Scientist: The target is RNA 2',3'-cyclic phosphodiesterase from Hymenobacteraceae.

Target sequence: MQDTVRLFVAAPLPEALKVYLDEARQEYTDDAVRHIPVQNLHLTLYFIGNVPVQEQGSIRETLRQVAQKHQPFTLELEQLEPGPKARLPRLVWARFRPNAAFTHLSQELTQVLSPTPPRQEKFIPHVTVCRFRKEGTVPRHLSIVAPVTEVLYPVNTLALWKSTLGSPHPVYSVLEEFPLGGE

Starting minibinder: QEKPYELEKKDGKYILSYPQENGSTITLTLKEDDESGKELIKLLEKIYDENDDYDDELYISAILEYARNQ

Modelled complex:
Amino acid sequence: MQDTVRLFVAAPLPEALKVYLDEARQEYTDDAVRHIPVQNLHLTLYFIGNVPVQEQGSIRETLRQVAQKHQPFTLELEQLEPGPKARLPRLVWARFRPNAAFTHLSQELTQVLSPTPPRQEKFIPHVTVCRFRKEGTVPRHLSIVAPVTEVLYPVNTLALWKSTLGSPHPVYSVLEEFPLGGE
Amino acid sequence: QEKPYELEKKDGKYILSYPQENGSTITLTLKEDDESGKELIKLLEKIYDENDDYDDELYISAILEYARNQ
């Protein structure tokens, strides 16, 4: 039996964005809605899943090489909304406008890391800010929260994150950061 | 409907579909007589039964681990 670790690739949020999102998501306060701890907020690029601990070295080297090939980019916040499906939402996310640099980075990470890549039509840049309880009643009139002034998310690094089981939320730790552009 | 994944039986096979938060879907075909596929299905049911919300990571971890070992 080999030891495993649960990993994902994500960009951490600037503090100003964490403050904005924490304030904006207060519209979604309800017994059926869990707010994601602020320290757990992230922009997912690729979810790796459980891997043998001895594979970390090659994963980190792959991430270093990918990061060197991609330049920093800036995302523009579009809105907070229930999702991912409007008809049957299970979360609230902060959705950012489509961005070619984000898509290209996510596509390459999927190509180099995935054992069986899904059919990919698009990569929606987002930060999940709330999750709904399975057993609760989802609020019926969930609103959209749009920024009054432009909210920007400069993405300068990607990071390897570890997910550890915890209650009521997983415990995330950043294992290593990889600056985009490498230099 | 309440589960974040769909399982459809067709022509002696199971089609497992998981719509991810990012808008893409993971799809696997599982043979009816595949013991590791049956174990995956049982694990997904256990994850659903034991957890209070619809967090993707436990489901996706199980699915990708199965796929990695095929």
């Amino acid at each position: 039996m080999q030891d495993t670790v649960r990993l994902f690739v994500a960009a951490p949020l600037p503090e100003a964005l964490k403050v904005y999102l924490d304030e904006a998501r207060q519209e979604y306060t309800d017994d059926a809605v869990r707010h994601i701890p602020v320290q757990n907020l992230h922009l997912t690029l690729y979810f790796i899943g459980n891997v043998p601990v001895q594979e970390q070295g090659s994963i980190r080297e792959t991430l270093r090489q990918v990061a060197q090939k991609h330049q920093p980019f800036t995302l523009e916040l579009e809105q907070l909304e229930p999702g991912p499906k409007a008809r049957l939402p299970r979360l609230v996310w902060a959705r950012f406008r489509p961005n070619a640099a984000f898509t290209h980075l996510s596509q390459e990470l999927t190509q180099v890391l995935s054992p069986t890549p899904p059919r990919q039509e698009k990569f929606i840049p987002h930060v999940t800010v709330c999750r709904f309880r399975k057993e609760g009643t989802v609020p019926r009139h969930l609103s959209i929260v749009a920024p009054v002034t432009e909210v920007l998310y400069p993405v300068n690094t990607l990071a390897l994150w570890k997910s550890t089981l915890g209650s009521p939320h997983p415990v995330y730790s950043v294992l290593e950061e990889f600056p985009l552009g490498g230099e | 409907q309440e589960k974040p994944y769909e399982l459809e039986k067709k022509d002696g096979k199971y089609i497992l579909s998981y719509p991810q938060e990012n808008g893409s879907t993971i799809t696997l075909t599982l043979k009816e007589d595949d013991e590791s596929g049956k174990e995956l299905i049982k694990l997904l049911e256990k994850i659903y039964d034991e957890n209070d919300d619809y967090d993707d990571e436990l489901y996706i971890s199980a699915i990708l681990e199965y796929a990695r070992n095929q």

Colleague: All structures and binding effects here are model predictions, so experiments might show something different.

Scientist: The first step is D52L. The binder's loop residue Asp52 forms salt bridges with target Arg34 and Arg133, and a backbone hydrogen bond with Lys134. Is binding preserved, improved, or reduced?

Colleague: Greatly reduced, by prediction, so the starting design remains the running best. Leu52 cannot be placed reliably, but losing a negative charge among basic residues is a plausible cost.

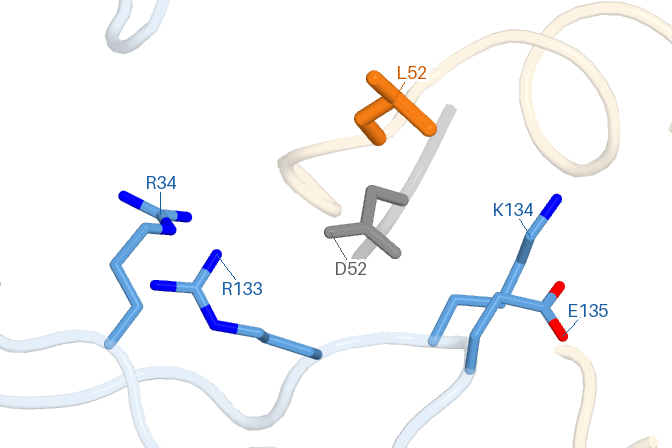
D52L beside target Arg34, Arg133 and Lys134, with the old side chain gray, the new one orange and target residues blue. In every panel, a dashed line is a polar contact in that particular model; some don't hold up in repeat predictions, and the text doesn't count them.

Scientist: Next come Q1S, T25Y, D52E and L64M. Asp52 has those bridges, while binder Gln1 has no stable contact, Thr25 grazes target Pro118 and Arg119, and binder Leu64 brushes target Phe47, Ile48 and Pro115. Is this likely to hurt?

Colleague: Yes, it is predicted to, and the set is dropped. Binder Glu52 keeps the bridges and Met64 rests against target Pro115, but binder Ala67 loses target Thr116. No single mutation can be blamed.

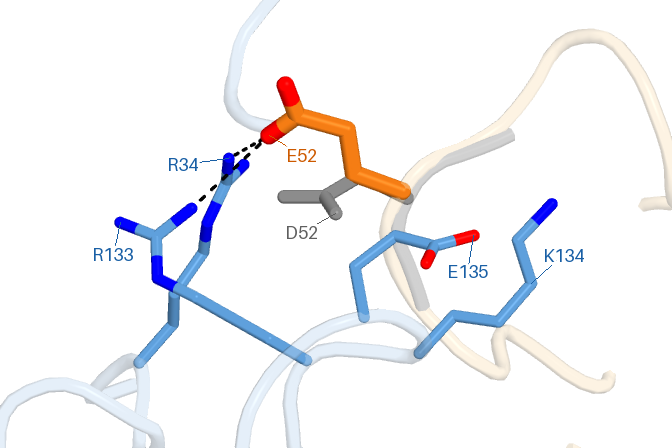
D52E with target Arg34, Arg133 and Lys134.

Scientist: Would T25I alone, at that lightly touching position in the binder's third strand, leave binding unaffected?

Colleague: No, predicted binding rises, making this the running best. Ile25 only grazes target Arg119, so the contacts don't explain the gain.

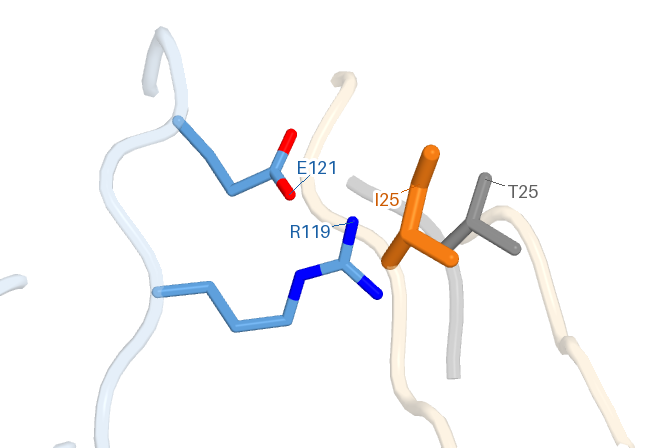
T25I near target Arg119 and Glu121.

Scientist: Ser61, in the binder's second helix, skims target Arg6, Phe47, Gly49 and Asn50. Is S61N worth pursuing?

Colleague: No, it is predicted to bind worse. Asn61 fits against target Arg6, Phe47 and Asn50, hydrogen bonding to the Asn50 backbone. However, packing is lost between binder Asp55 and target Arg131, and between binder Arg68 and target Ile48, which may outweigh that.

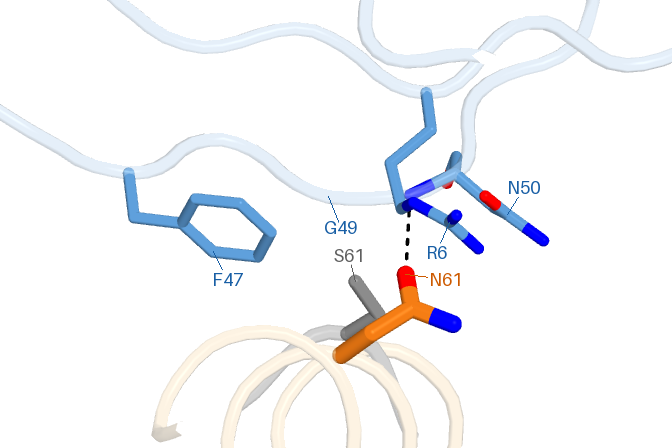
S61N among target Arg6, Phe47, Gly49 and Asn50.

Scientist: Now S61N joins E21D, D53E and I60L. Binder Glu21 touches target Leu91, hydrogen bonds to His126 and Thr128, and pairs with Arg131. Binder Asp53 pairs with target Arg34, and binder Ile60 lies against target Phe47. Is binding preserved, improved, or reduced?

Colleague: Improved in the predictions, and all four enter the running best. Binder Asp21 makes only light contact, while Glu53 keeps its salt bridge and also packs against target Arg131. Binder Leu60, Asn61 and Leu64 gather on target Phe47. Covering that aromatic ring may help, though no mutation can be credited individually.

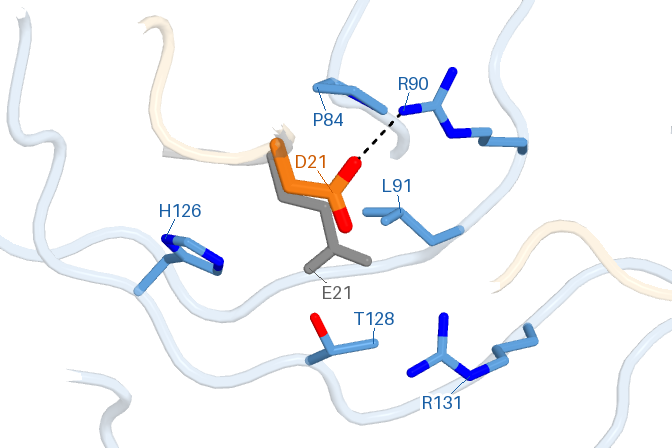
E21D with target Leu91, His126, Thr128 and Arg131.

Scientist: Binder Ser24, in the third strand, sits against target Pro118 and hydrogen bonds to the Lys122 backbone. Is S24T likely to hurt?

Colleague: No, the modelled interaction stays about the same, and serine is kept. Thr24 touches target Pro118 and Glu121 and bonds to the Lys122 and Phe123 backbones. Another small hydroxyl side chain apparently serves as well.

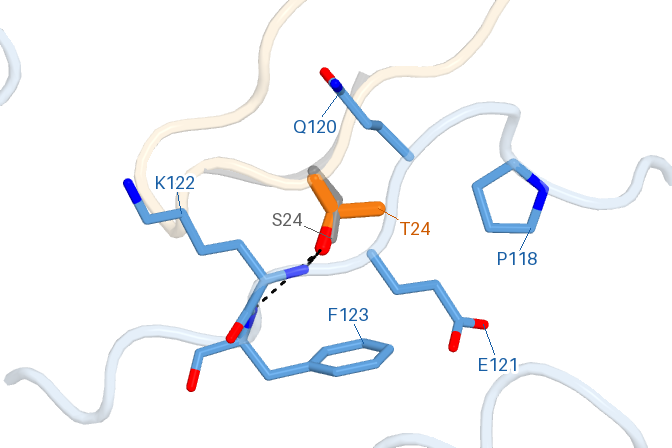
S24T beside target Pro118, Glu121, Lys122 and Phe123.

Scientist: Take D21T, Y48E, E65L and A67V. Binder Asp21 grazes target Pro84, Leu91, Trp93 and His126. In the binder's helices, Tyr48 holds target Lys134, Glu65 brushes target Asn50, and Ala67 meets target Pro115 and Thr116. Would binding be unaffected?

Colleague: No, it is expected to drop. Binder Thr21 gains a hydrogen bond to target His126, but binder Glu48 keeps only the backbone bond to target Lys134. Losing the tyrosine's packing could contribute, although this step doesn't isolate it.

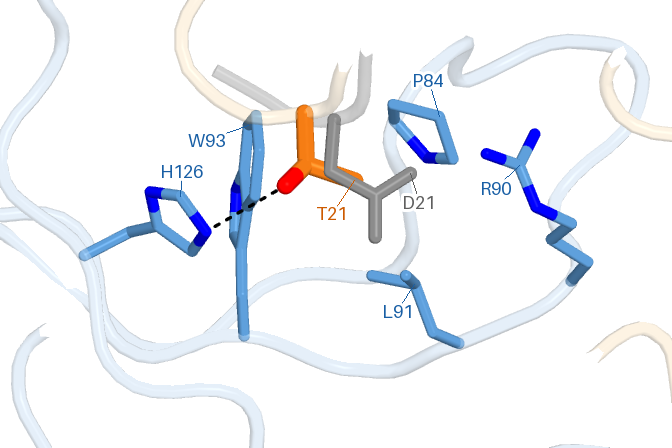
D21T near target Leu91, Trp93 and His126.

Scientist: The binder's loop residue Glu53 lies against target Arg34 and Arg131, with a salt bridge to Arg34. Is E53I worth pursuing?

Colleague: No, computed binding is worse. Ile53 still touches the arginines but cannot form the bridge, suggesting that charge matters here. The binder also loses backbone bonds to target Arg119 and Ile124.

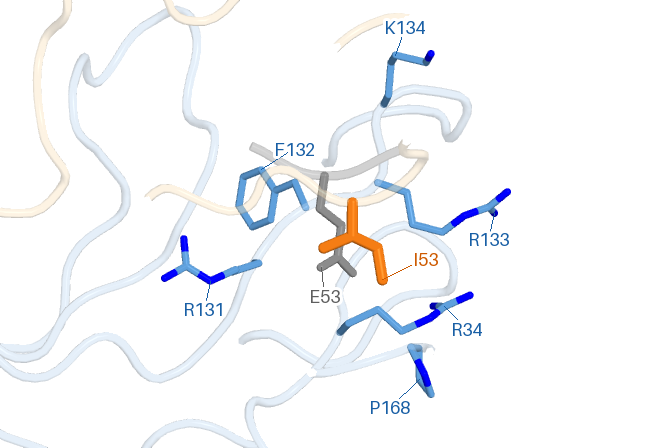
E53I with target Arg34 and Arg131.

Scientist: Binder Glu65, in the second helix, only brushes target Asn50. Is binding preserved, improved, or reduced after E65P?

Colleague: Sharply reduced, the model predicts. Pro65 makes no lasting contact, and binder Asn22 and Ser24 lose hydrogen bonds to the target. Proline lacks the amide hydrogen a helix needs, so it may distort the binder.

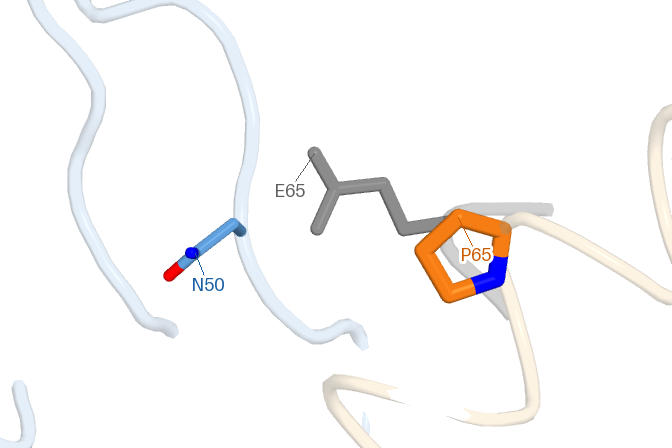
E65P near target Asn50.

Scientist: In the same helix, Leu60 leans on target Phe47. Is L60P likely to hurt?

Colleague: Yes, predicted binding weakens. Pro60 still meets that ring, and binder Asp21 gains bonds to target Thr44 and His126, but binder Asn22 and Ser24 again lose hydrogen bonds. A strained helix may shift the fit.

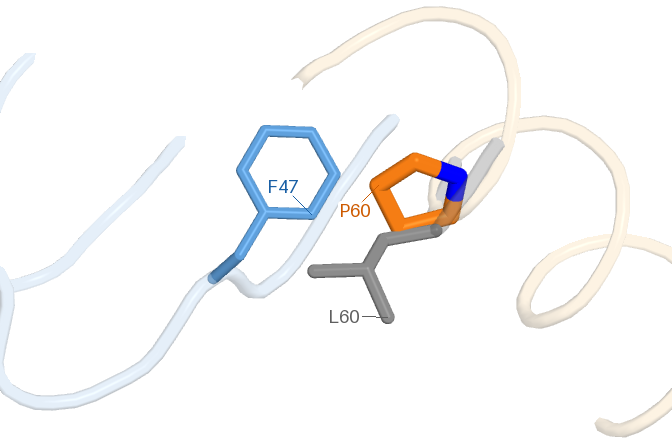
L60P beside target Phe47.

Scientist: Consider E6K, D21F, S24P and I25V. Binder Glu6 has no stable contact and Asp21 only light ones. Binder Ser24 and Ile25 pair backbones with target Lys122, Arg119 and Gln120. Is it true that binding would be unaffected?

Colleague: No, it is predicted to fall steeply. Binder Phe21 settles against target Pro84, Arg90 and Leu91, but binder Pro24 and Val25 lose the pairing. Proline interrupting the strand is a plausible cause, unproven in this combination.

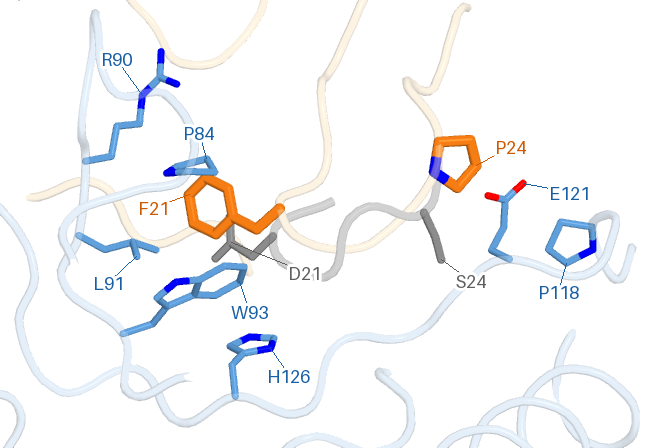
D21F and S24P with target Pro84, Arg90, Leu91, Pro118 and Glu121.

Scientist: In the running best, binder Gln1 lies against target Lys134 and hydrogen bonds to its backbone. Is Q1G worth pursuing?

Colleague: No, it is modelled to bind worse. Gly1 hardly reaches that lysine, and binder Glu2 loses target Leu88. Without a side chain, the terminus may be too loose.

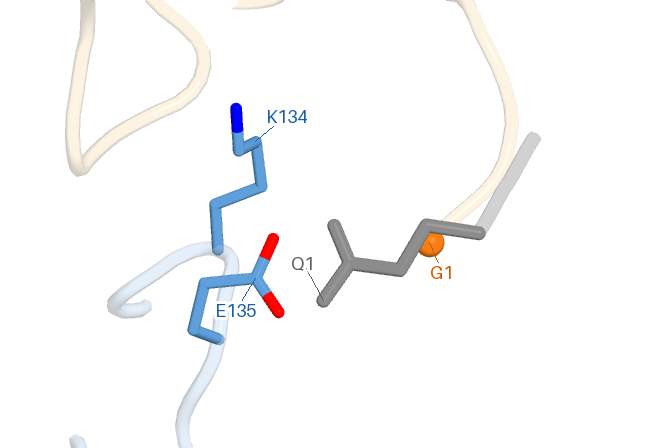
Q1G near target Lys134 and Glu135.

Scientist: Back at binder Ser24, against target Pro118 and Lys122, does S24Y preserve, improve, or reduce binding?

Colleague: It greatly reduces predicted binding. Tyr24 lies on target Arg119 and Glu121 instead, and backbone bonds to target Arg119, Lys122 and Ile124 disappear. The ring is probably too bulky for close strand pairing.

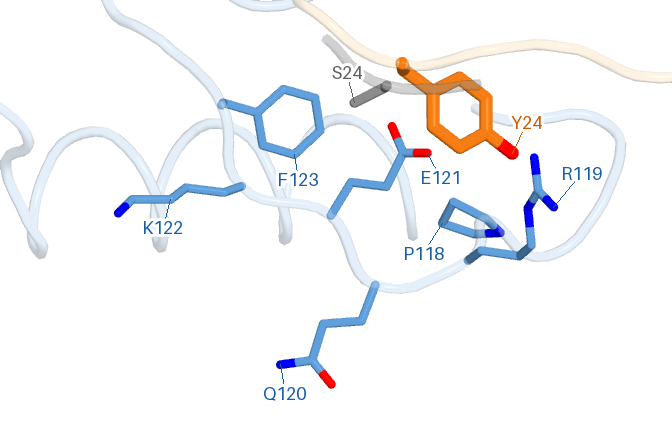
S24Y among target Pro118, Arg119, Glu121 and Lys122.

Scientist: Tyr18, in the binder's second strand, has no persistent target contact. Is Y18W likely to hurt?

Colleague: Yes, badly, according to the prediction. Trp18 makes no stable contact either, yet backbone bonds to target Arg119 and Ile124 are lost. Direct contacts don't explain this, though a larger ring might disturb the binder's own packing.

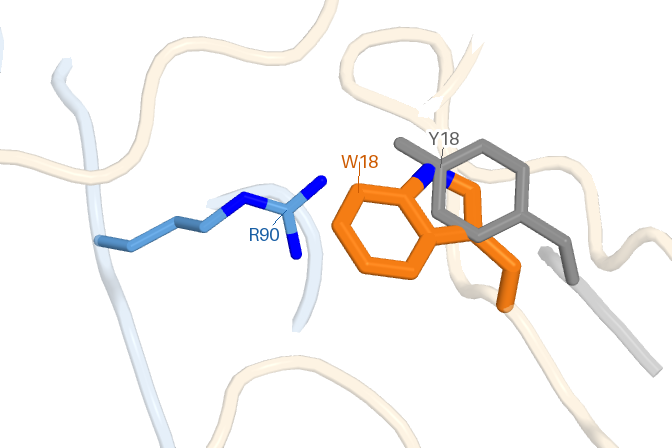
Y18W with target Arg90.

Scientist: Glu57, in the binder's second helix, forms a salt bridge with target Arg6, touches Phe47 and hydrogen bonds to Tyr172. Would E57I leave binding unaffected?

Colleague: No, computed binding drops a long way. Ile57 touches the same residues without the polar bonds, and some strand pairing goes too. This site seems to need more than hydrophobic contact.

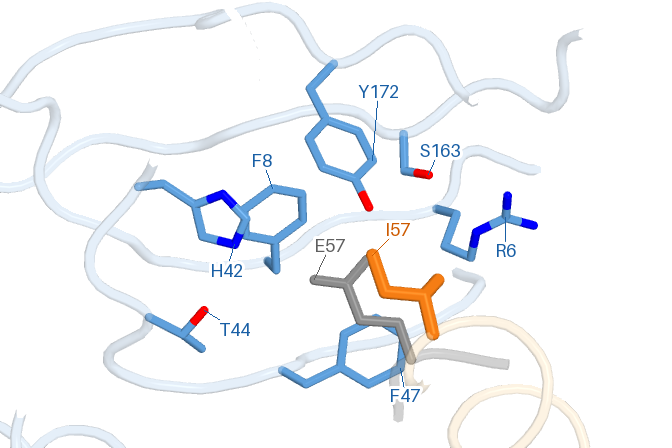
E57I beside target Arg6, Phe47 and Tyr172.

Scientist: Binder Ile25 pairs backbones with target Arg119 and Gln120 and rests against the latter. Is reverting it with I25T worth pursuing?

Colleague: Not for binding, which is predicted to be about unchanged, so isoleucine stays. Thr25 loses the packing but keeps the backbone bonds. Isoleucine's earlier advantage apparently depends on the surrounding sequence.

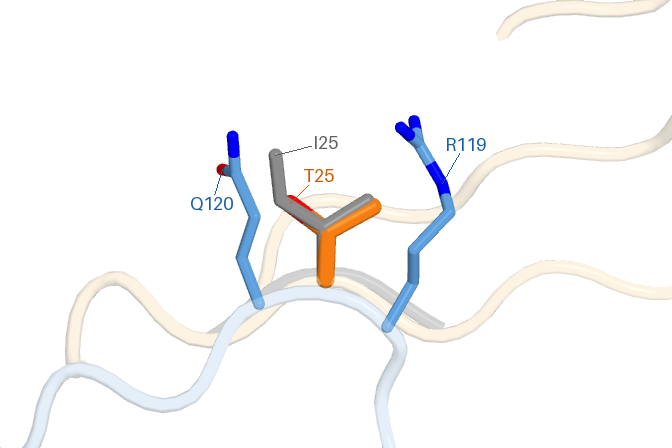
I25T with target Arg119 and Gln120.

Scientist: Leu64, in the binder's second helix, sits against target Phe47 and Pro115. Is binding preserved, improved, or reduced after L64H?

Colleague: Improved, by prediction, and this becomes the running best. His64 nestles against target Tyr46 and Pro115 and hydrogen bonds to the Phe47 and Ile48 backbones. Its ring probably helps by combining packing with polar bonds that leucine's side chain cannot make.

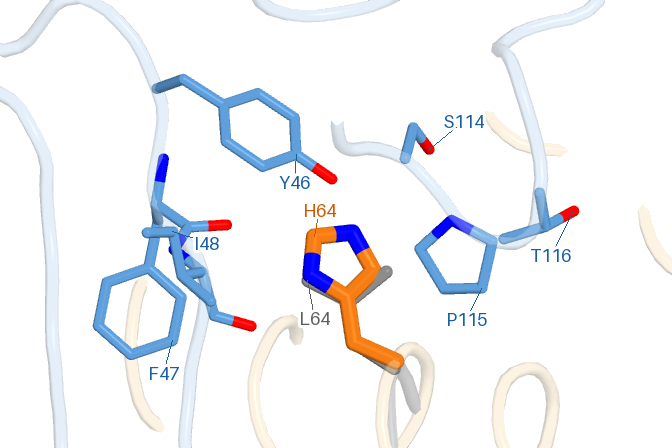
L64H among target Tyr46, Phe47, Ile48 and Pro115.

Scientist: Binder Ile25 still pairs with target Arg119 and Gln120. Is I25V likely to hurt?

Colleague: No, the interaction is expected to stay about the same, and the running best stands. Val25 keeps the same contacts, so the extra methyl group seems dispensable.

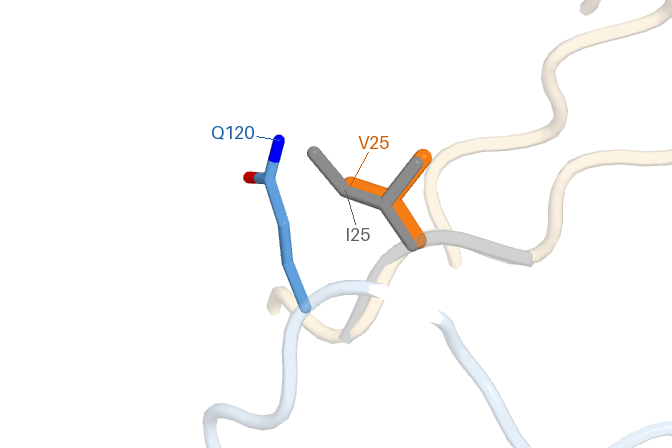
I25V beside target Gln120.

Scientist: Which design is best overall?

Colleague: The one carrying E21D, T25I, D53E, I60L, S61N and L64H. It is predicted to bind far better than the start, with a confidently modelled interface.

Final sequence: QEKPYELEKKDGKYILSYPQDNGSIITLTLKEDDESGKELIKLLEKIYDENDEYDDELYLNAIHEYARNQ

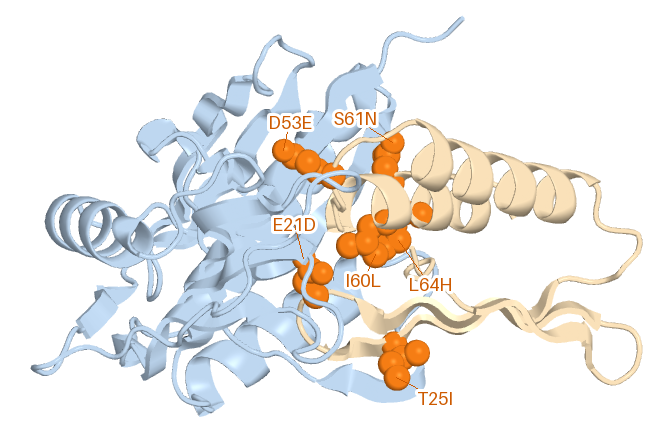
The final complex, with the target pale blue, the binder pale orange and side chains that differ from the start as orange spheres.

Scientist: What does this target want from a binder?

Colleague: The predictions favor an acidic binder loop, with Asp52, Glu53 and Asp55 facing target Arg34, Arg131, Arg133 and Lys134. They also favor backbone pairing along target Arg119 to Ile124, supported by a small serine or threonine at binder position 24. Once that pairing is established, isoleucine, valine or threonine serves at 25.

On the binder's second helix, they favor glutamate at 57, hydrophobic Leu60 against target Phe47, and histidine at 64 to reach the target's backbone. Binder Asn61 appears in an improvement only alongside other mutations.

They disfavor hydrophobic replacements for the binder's acids at 52, 53 and 57, proline in the second helix, tyrosine at 24, tryptophan at 18 and glycine at 1. Even positions that scarcely touch the target can matter, probably because they hold the contacting parts in place.